# Reshaping a minibinder for a putative cystathionine beta-synthase

A methionine sat in a loop of our target, its long, flexible, oily side chain flanked by a serine and a proline. The target was a putative cystathionine beta-synthase from Actinomycetes, possibly a single domain of it.

Here was its sequence: MRKYGFLGGGEQETVGRVLEQKSGSMPSFVHVHPNETIREAIDILREFDVSQIPVVKAEPPVMIGEIVGAVEESALLDAVFTGKASLSDPVSKHMGAALPMIGSKEPVSAAVSAFESASALTVVDNGKPIGVITRQDLLGYVVS

We began with this helical minibinder of 76 residues: SEAERLLRKAIKYLRFIIRQARRFGDMEYYREEFLNYALRFVRSFFRRYGEEERRRAVEELERVYEEFVEAEREAQ

Predicted starting complex, target first:
């Protein structure tokens, strides 16, 4: 049974809780690498049903310092449909700036404030990226 | 069912970890990532669901762990 509002437990809701709801119960950090193709990036975005993913350097470990950019499904598709990109192009050629970060233990109100100037946020826990949330994810959390 | 949907999502992500492990070959790093995620999933899932759902989850997690072990063997 779904709860209404982001205060469904009576406790302050965190960004990590929003991410858990989006992921179903366990957050995951889906990403691509600069040398992967636009086709591979679109496939991953669709496979995991997400609108944006970070671009991470090719070498492990995956820490916040390894994030070099981001891709958004709509922007990639737009670029391909308008002839500005090929599906075979590397992600590095078409990626945007890395998403702003937010701590998993920060309150949802911090995410609301961050979304005034960003469309998506990378969620971080102890220096490690654990997922991405969007305005749509936050809205879905509030109305659920 | 919701339990089946959540399990399927977890297995999909564990397979993503295996793909990363095959690509980069740092098997100790990726084993830790795999096991930490699986453990956290089990803790969350077993709190919410009963014996039948738990048994199915164990079966699927064991199968995907065998996939990781095979990737590890190939990297050796």
């Amino acid at each position: 049974m779904r709860k209404y509002g982001f205060l469904g437990g009576g406790e302050q809701e965190t960004v990590g809780r929003v991410l858990e709801q989006k992921s179903g119960s366990m957050p995951s950090f889906v990403h691509v690498h600069p040398n992967e193709t636009i086709r591979e990036a679109i496939d991953i975005l669709r496979e995991f049903d997400v609108s944006q993913i970070p671009v991470v350097k090719a070498e492990p470990p995956v820490m916040i310092g390894e994030i070099v950019g981001a891709v958004e499904e709509s922007a990639l598709l737009d670029a391909v449909f308008t002839g500005k990109a090929s599906l075979s192009d590397p992600v590095s050629k078409h990626m945007g700036a890395a998403l702003p970060m937010i701590g998993s233990k920060e309150p949802v109100s911090a995410a609301v404030s961050a979304f005034e100037s960003a469309s998506a946020l990378t969620v971080v826990d102890n220096g490690k990226p654990i997922g991405v949330i969007t305005r749509q994810d936050l809205l879905g959390y509030v109305v659920s | 069912s919701e339990a089946e949907r959540l399990l399927r999502k977890a297995i999909k992500y564990l397979r993503f970890i295996i793909r990363q492990a095959r690509r980069f070959g740092d098997m100790e790093y990726y084993r830790e990532e795999f096991l930490n995620y699986a453990l956290r999933f089990v803790r969350s899932f077993f709190r919410r669901y009963g014996e039948e759902e738990r048994r199915r989850a164990v079966e699927e997690l064991e199968r995907v762990y065998e996939e990781f072990v095979e990737a590890e063997r190939e990297a050796q």

Every structure and every effect on binding described here came from computer prediction, and none was measured in a laboratory. A script chose the substitutions and made each variant from the best design so far, which I will call the working design.

## R48K

R48K, in the binder's second helix, seemed not to matter for predicted binding. Lysine preserved the positive charge, but neither the starting design nor this variant could be placed reliably on the target, so we had no contacts to compare. The arginine stayed.

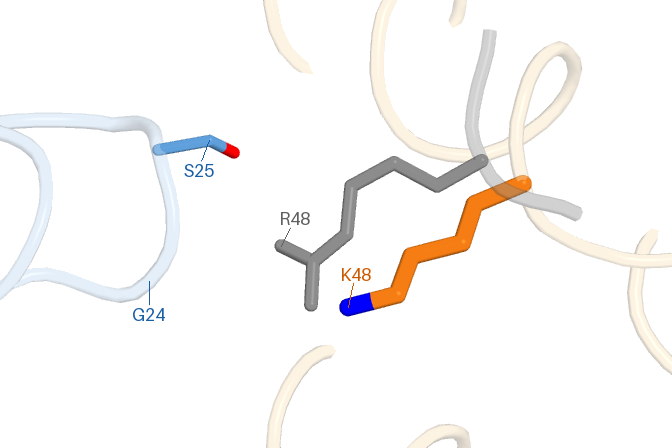
R48K is shown near target G24 and S25, with the old side chain in gray, the new one in orange and target residues in blue. Only one of the repeated predictions is pictured each time, with dashes for its possible hydrogen bonds; the text follows the consensus of the predictions, so the two can differ.

## K12M

According to the model, K12M in the first helix left binding about where it was. Trading a charge for a hydrophobic chain of similar length did not settle the binder's position, and we kept the lysine.

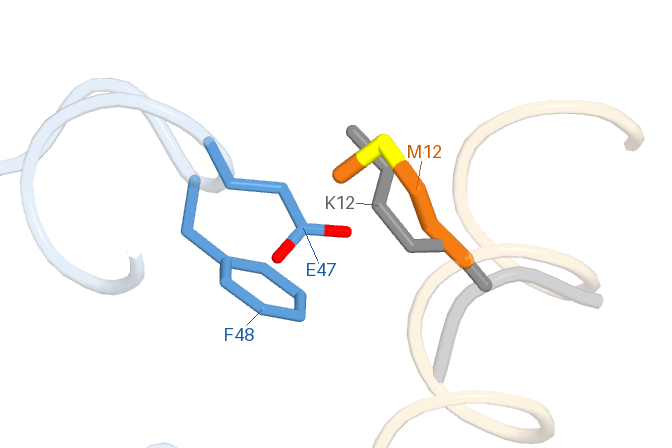
K12M is shown with target E47 and F48.

## Y13Q

Set against the working design, the Y13Q variant was predicted to bind less well, and we dropped it. The first helix may have missed its aromatic ring, though without a trustworthy pose that remained a guess.

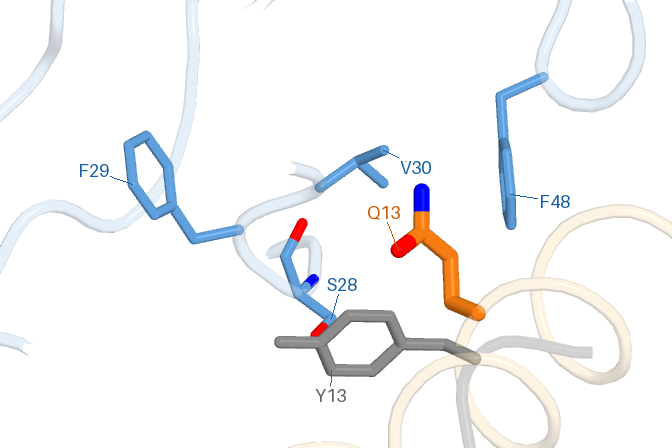
Y13Q is shown with target S28, F29, V30 and F48.

## R19E and Y37M

After R19E and Y37M together, the binder was expected to lose affinity. One substitution reversed a charge on the first helix, and the other removed a ring from the second. With the pose still uncertain and two changes at once, we could blame neither alone, and both were discarded.

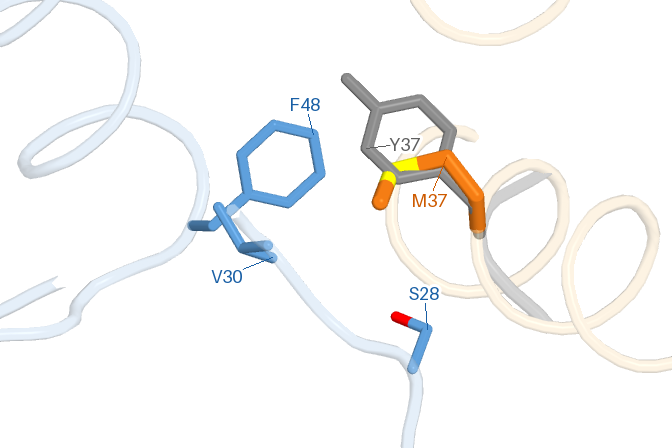
Y37M is shown with target S28, V30 and F48, with the old binder laid onto the new pose.

## R48N

Carrying R48N, the modelled complex appeared about as stable as before, and it still lacked a dependable geometry. Arginine, lysine and now a short, neutral asparagine had fared alike, suggesting that charge here mattered little at this stage. We stayed with the starting design.

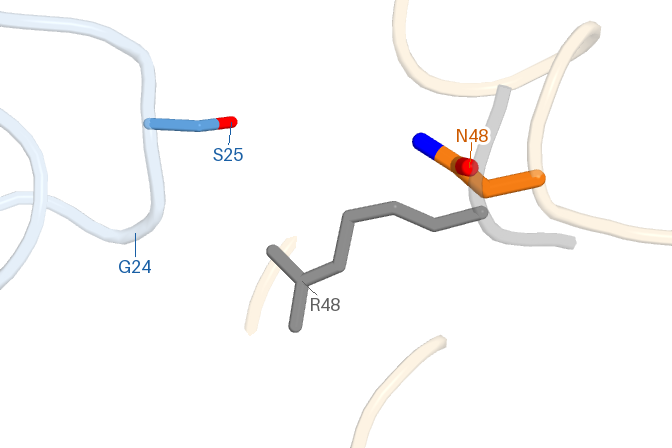
R48N is shown with target G24 and S25.

## K12Y

K12Y seemed to hurt predicted binding and was set aside. Since methionine had been tolerated here, the bulky ring was a likelier culprit than the lost charge, although no reliable contacts could confirm it.

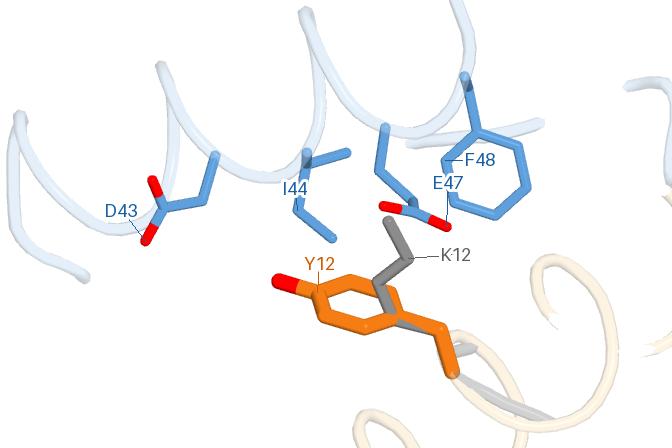
K12Y is shown with target D43, I44, E47 and F48, with the old binder laid onto the new pose.

## R19D

In the model, R19D decreased binding, so the arginine remained. The pose was again unresolved. Still, both variants with an acid at binder position 19 had lost ground, hinting that negative charge was unwelcome there.

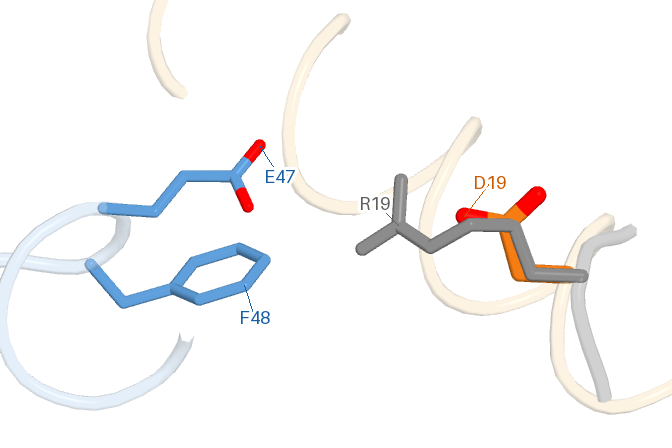
R19D is shown with target E47 and F48.

## S44V

When we set the S44V variant against the working design, its predicted binding was superior. With serine the binder had had no settled position; now it had one, with valine on the second helix resting against target S25 and M26. A small hydrophobic side chain plausibly suited that methionine-bearing loop better than a hydroxyl did. This became the working design.

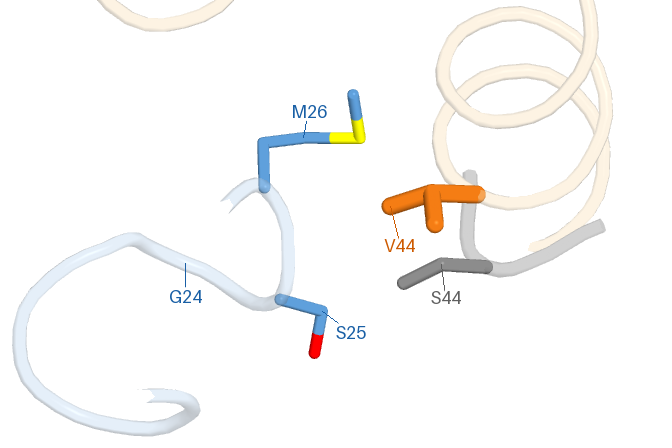
S44V is shown with target G24, S25 and M26.

## R23Q

After R23Q, the binder showed a loss in computed affinity. Its arginine, on the first helix, had lain against target E36 and formed a salt bridge with it. Glutamine offered only a hydrogen bond there, and binder R48 also lost its hydrogen bond to target S25. The glutamate apparently preferred a positive partner, so we kept the arginine.

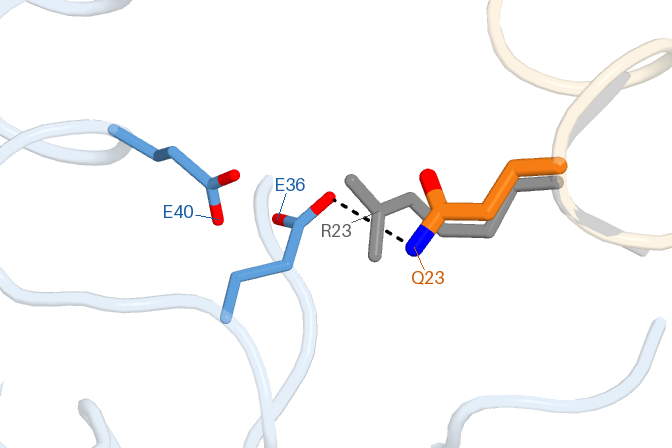
R23Q is shown with target E36 and E40.

## R40G

With R40G in the second helix, the modelled complex appeared more stable. Consider what we gave up: the arginine had made a salt bridge to target E20, hydrogen-bonded to the backbone of target S25, and leaned on target M26 and P27. Glycine merely grazed that methionine.

The surrounding contacts shifted too. Binder K9 gained a hydrogen bond to the backbone of target S23, and binder F41 moved from target M26 to S25. Binder V44 let go of target M26, and binder R48 lost its hydrogen bond to target S25. Perhaps removing a long side chain let the loop settle more comfortably against the helices. We carried R40G forward.

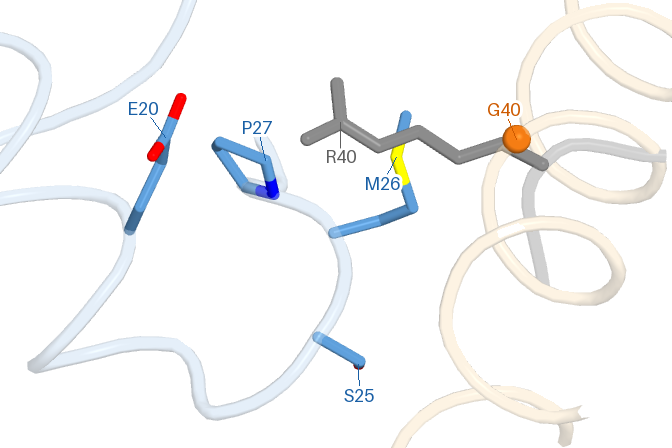
R40G is shown with target E20, S25, M26 and P27.

## F24S

F24S seemed to help predicted binding a great deal. Late in the first helix, the phenylalanine had pressed against target H33 and A58. Serine touched target P60 instead, while binder R23 gained contact with target H33. The ring may have been holding the partners apart, leaving a small residue the better fit beside the rigid proline. The serine joined the working design.

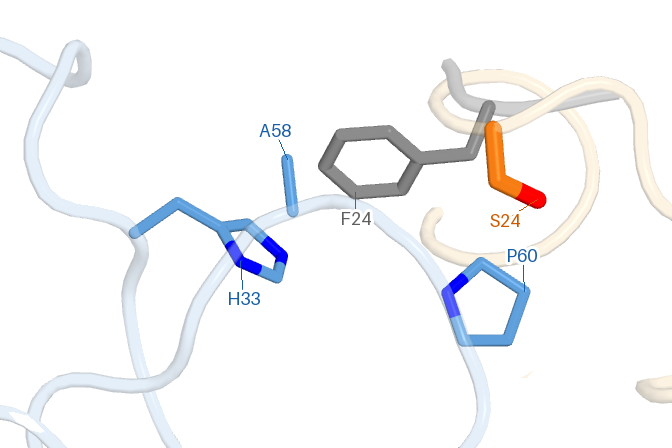
F24S is shown with target H33, A58 and P60.

## S24T

According to the model, S24T weakened binding. Threonine met target P60 just as serine had, so the contacts did not explain the loss. Its extra methyl may have crowded a spot where phenylalanine had also done worse than serine. We retained the serine.

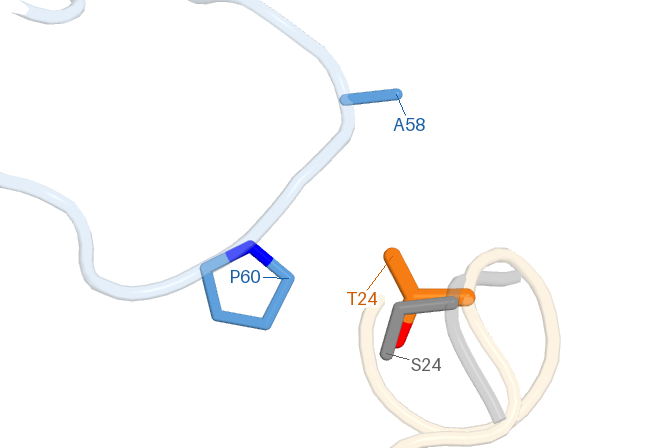
S24T is shown with target A58 and P60.

## I11V

Compared with the working design, the I11V variant was practically indistinguishable in predicted binding. Neither side chain at this first-helix position kept steady contact with the target. Binder S24 slipped off target P60 without evident cost, and we kept the isoleucine.

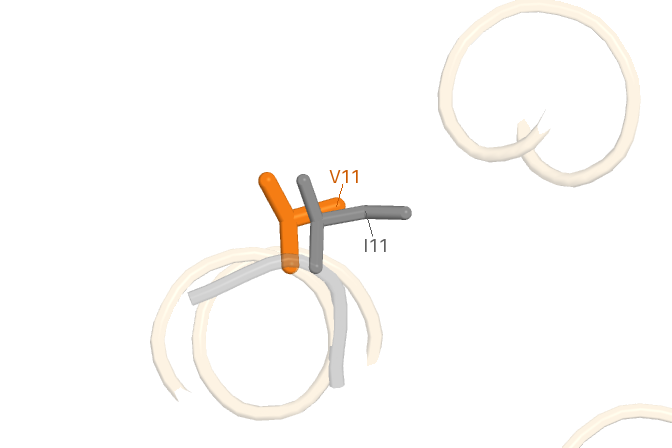
I11V is shown with no target residue near enough to draw.

## L6H

After L6H, the binder's expected affinity fell. Leucine, early in the first helix, had rested on target G24. Histidine touched target G24 and S25, hydrogen-bonding to the glycine's backbone and to the serine. Yet binder K9 lost its bond to the backbone of target S23, and binder F41 came away from target S25. The new bonds apparently did not repay those losses, and leucine stayed.

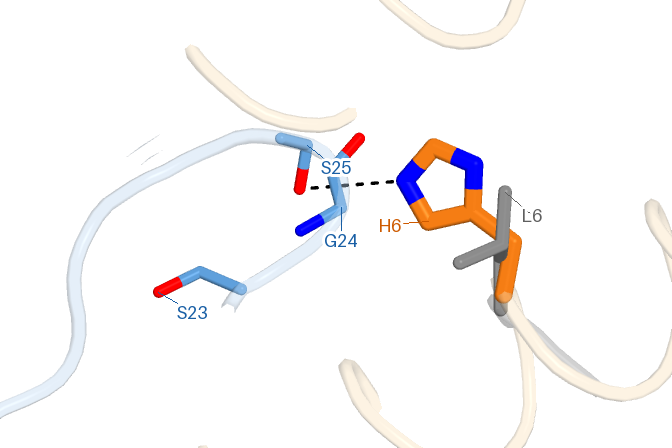
L6H is shown with target S23, G24 and S25.

## G40W

Carrying G40W, the complex appeared far less stable in the prediction. Tryptophan lay against target M26, which glycine had only brushed, but the added contact brought no benefit. Both large residues at this position had now fared worse than glycine, suggesting that the target's loop needed room. We kept the glycine.

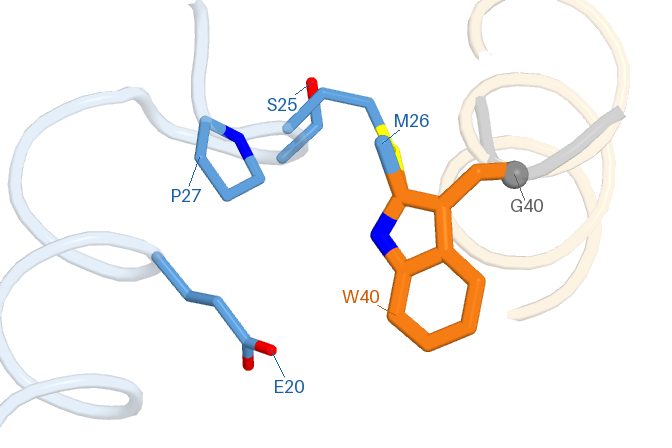
G40W is shown with target E20, S25, M26 and P27.

## R23K and M27F

R23K and M27F together seemed to improve predicted binding. Lysine preserved the arginine's packing and salt bridge with target E36 but gave up target H33. At binder position 27, in the second helix, neither methionine nor phenylalanine held a lasting contact with the target. The contacts offered no clear reason for the gain, and neither substitution could take the credit alone. Both entered the working design.

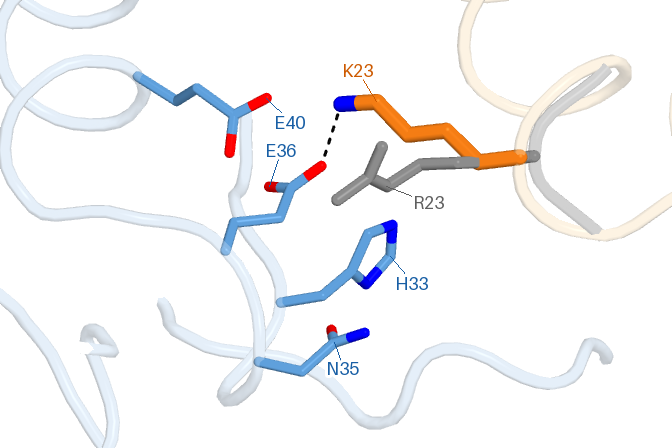
R23K is shown with target H33, N35, E36 and E40.

## F16I

According to the model, F16I reduced binding sharply. Phenylalanine, midway along the first helix, had nestled against target V30, H31 and F48; with isoleucine, the binder could no longer be placed with confidence. A shorter, branched side chain presumably could not replace a flat ring on this partly aromatic patch. The phenylalanine stayed.

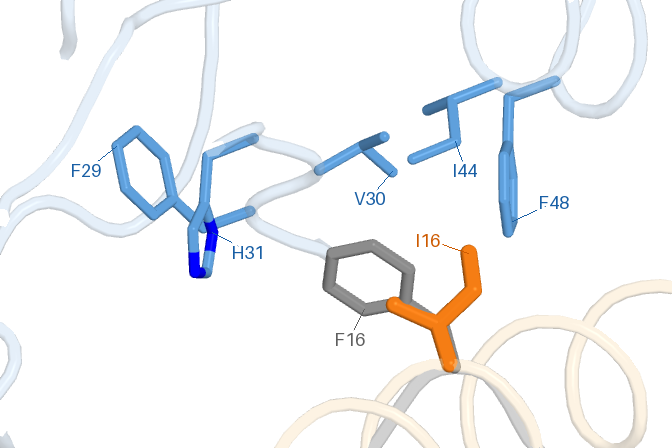
F16I is shown with target F29, V30, H31, I44 and F48, with the variant laid onto the earlier design's pose.

## What the target asked of a binder

The best design combined S44V, R40G, F24S, R23K and M27F. It had a confidently modelled interface and was predicted to bind far better than the start.

Its sequence was: SEAERLLRKAIKYLRFIIRQARKSGDFEYYREEFLNYALGFVRVFFRRYGEEERRRAVEELERVYEEFVEAEREAQ

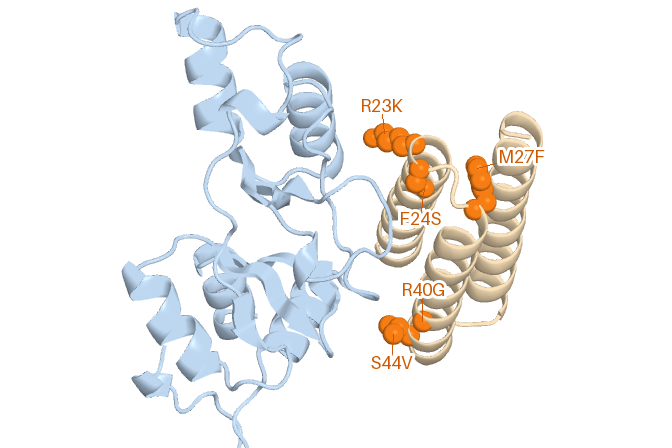
The whole final complex is shown with the target in pale blue, the binder in pale orange and the side chains that differ from the start as orange spheres.

So what did the predictions favor? At the center they favored aromatic rings on the first helix: binder F16 against target V30, H31 and F48, and binder Y13 along target S28 to V30, with a hydrogen bond to the backbone of target F29. Nearby they favored positive charges, with binder R19 pairing with target E47 and binder K23 with target E36. In hindsight, that first salt bridge offered a reason for the poor showing of acids at binder position 19.

Along the target's methionine loop, the predictions favored hydrophobic side chains at binder L6 and V44, with glycine leaving space at position 40. Binder K9, Y37, F41 and R48 completed that edge. Beside target P60, they favored a small serine at binder position 24. Binder D26, Y29 and Y30 also met that proline, and binder E33 paired with target K128, though no variant tested those four.

What the predictions discouraged in the binder was removing the central rings, neutralizing position 23, making position 19 acidic, placing histidine at 6 or tyrosine at 12, and adding bulk at 24 or 40. At those last two positions, they favored the smallest side chain tried, even though it touched less of the target than the original.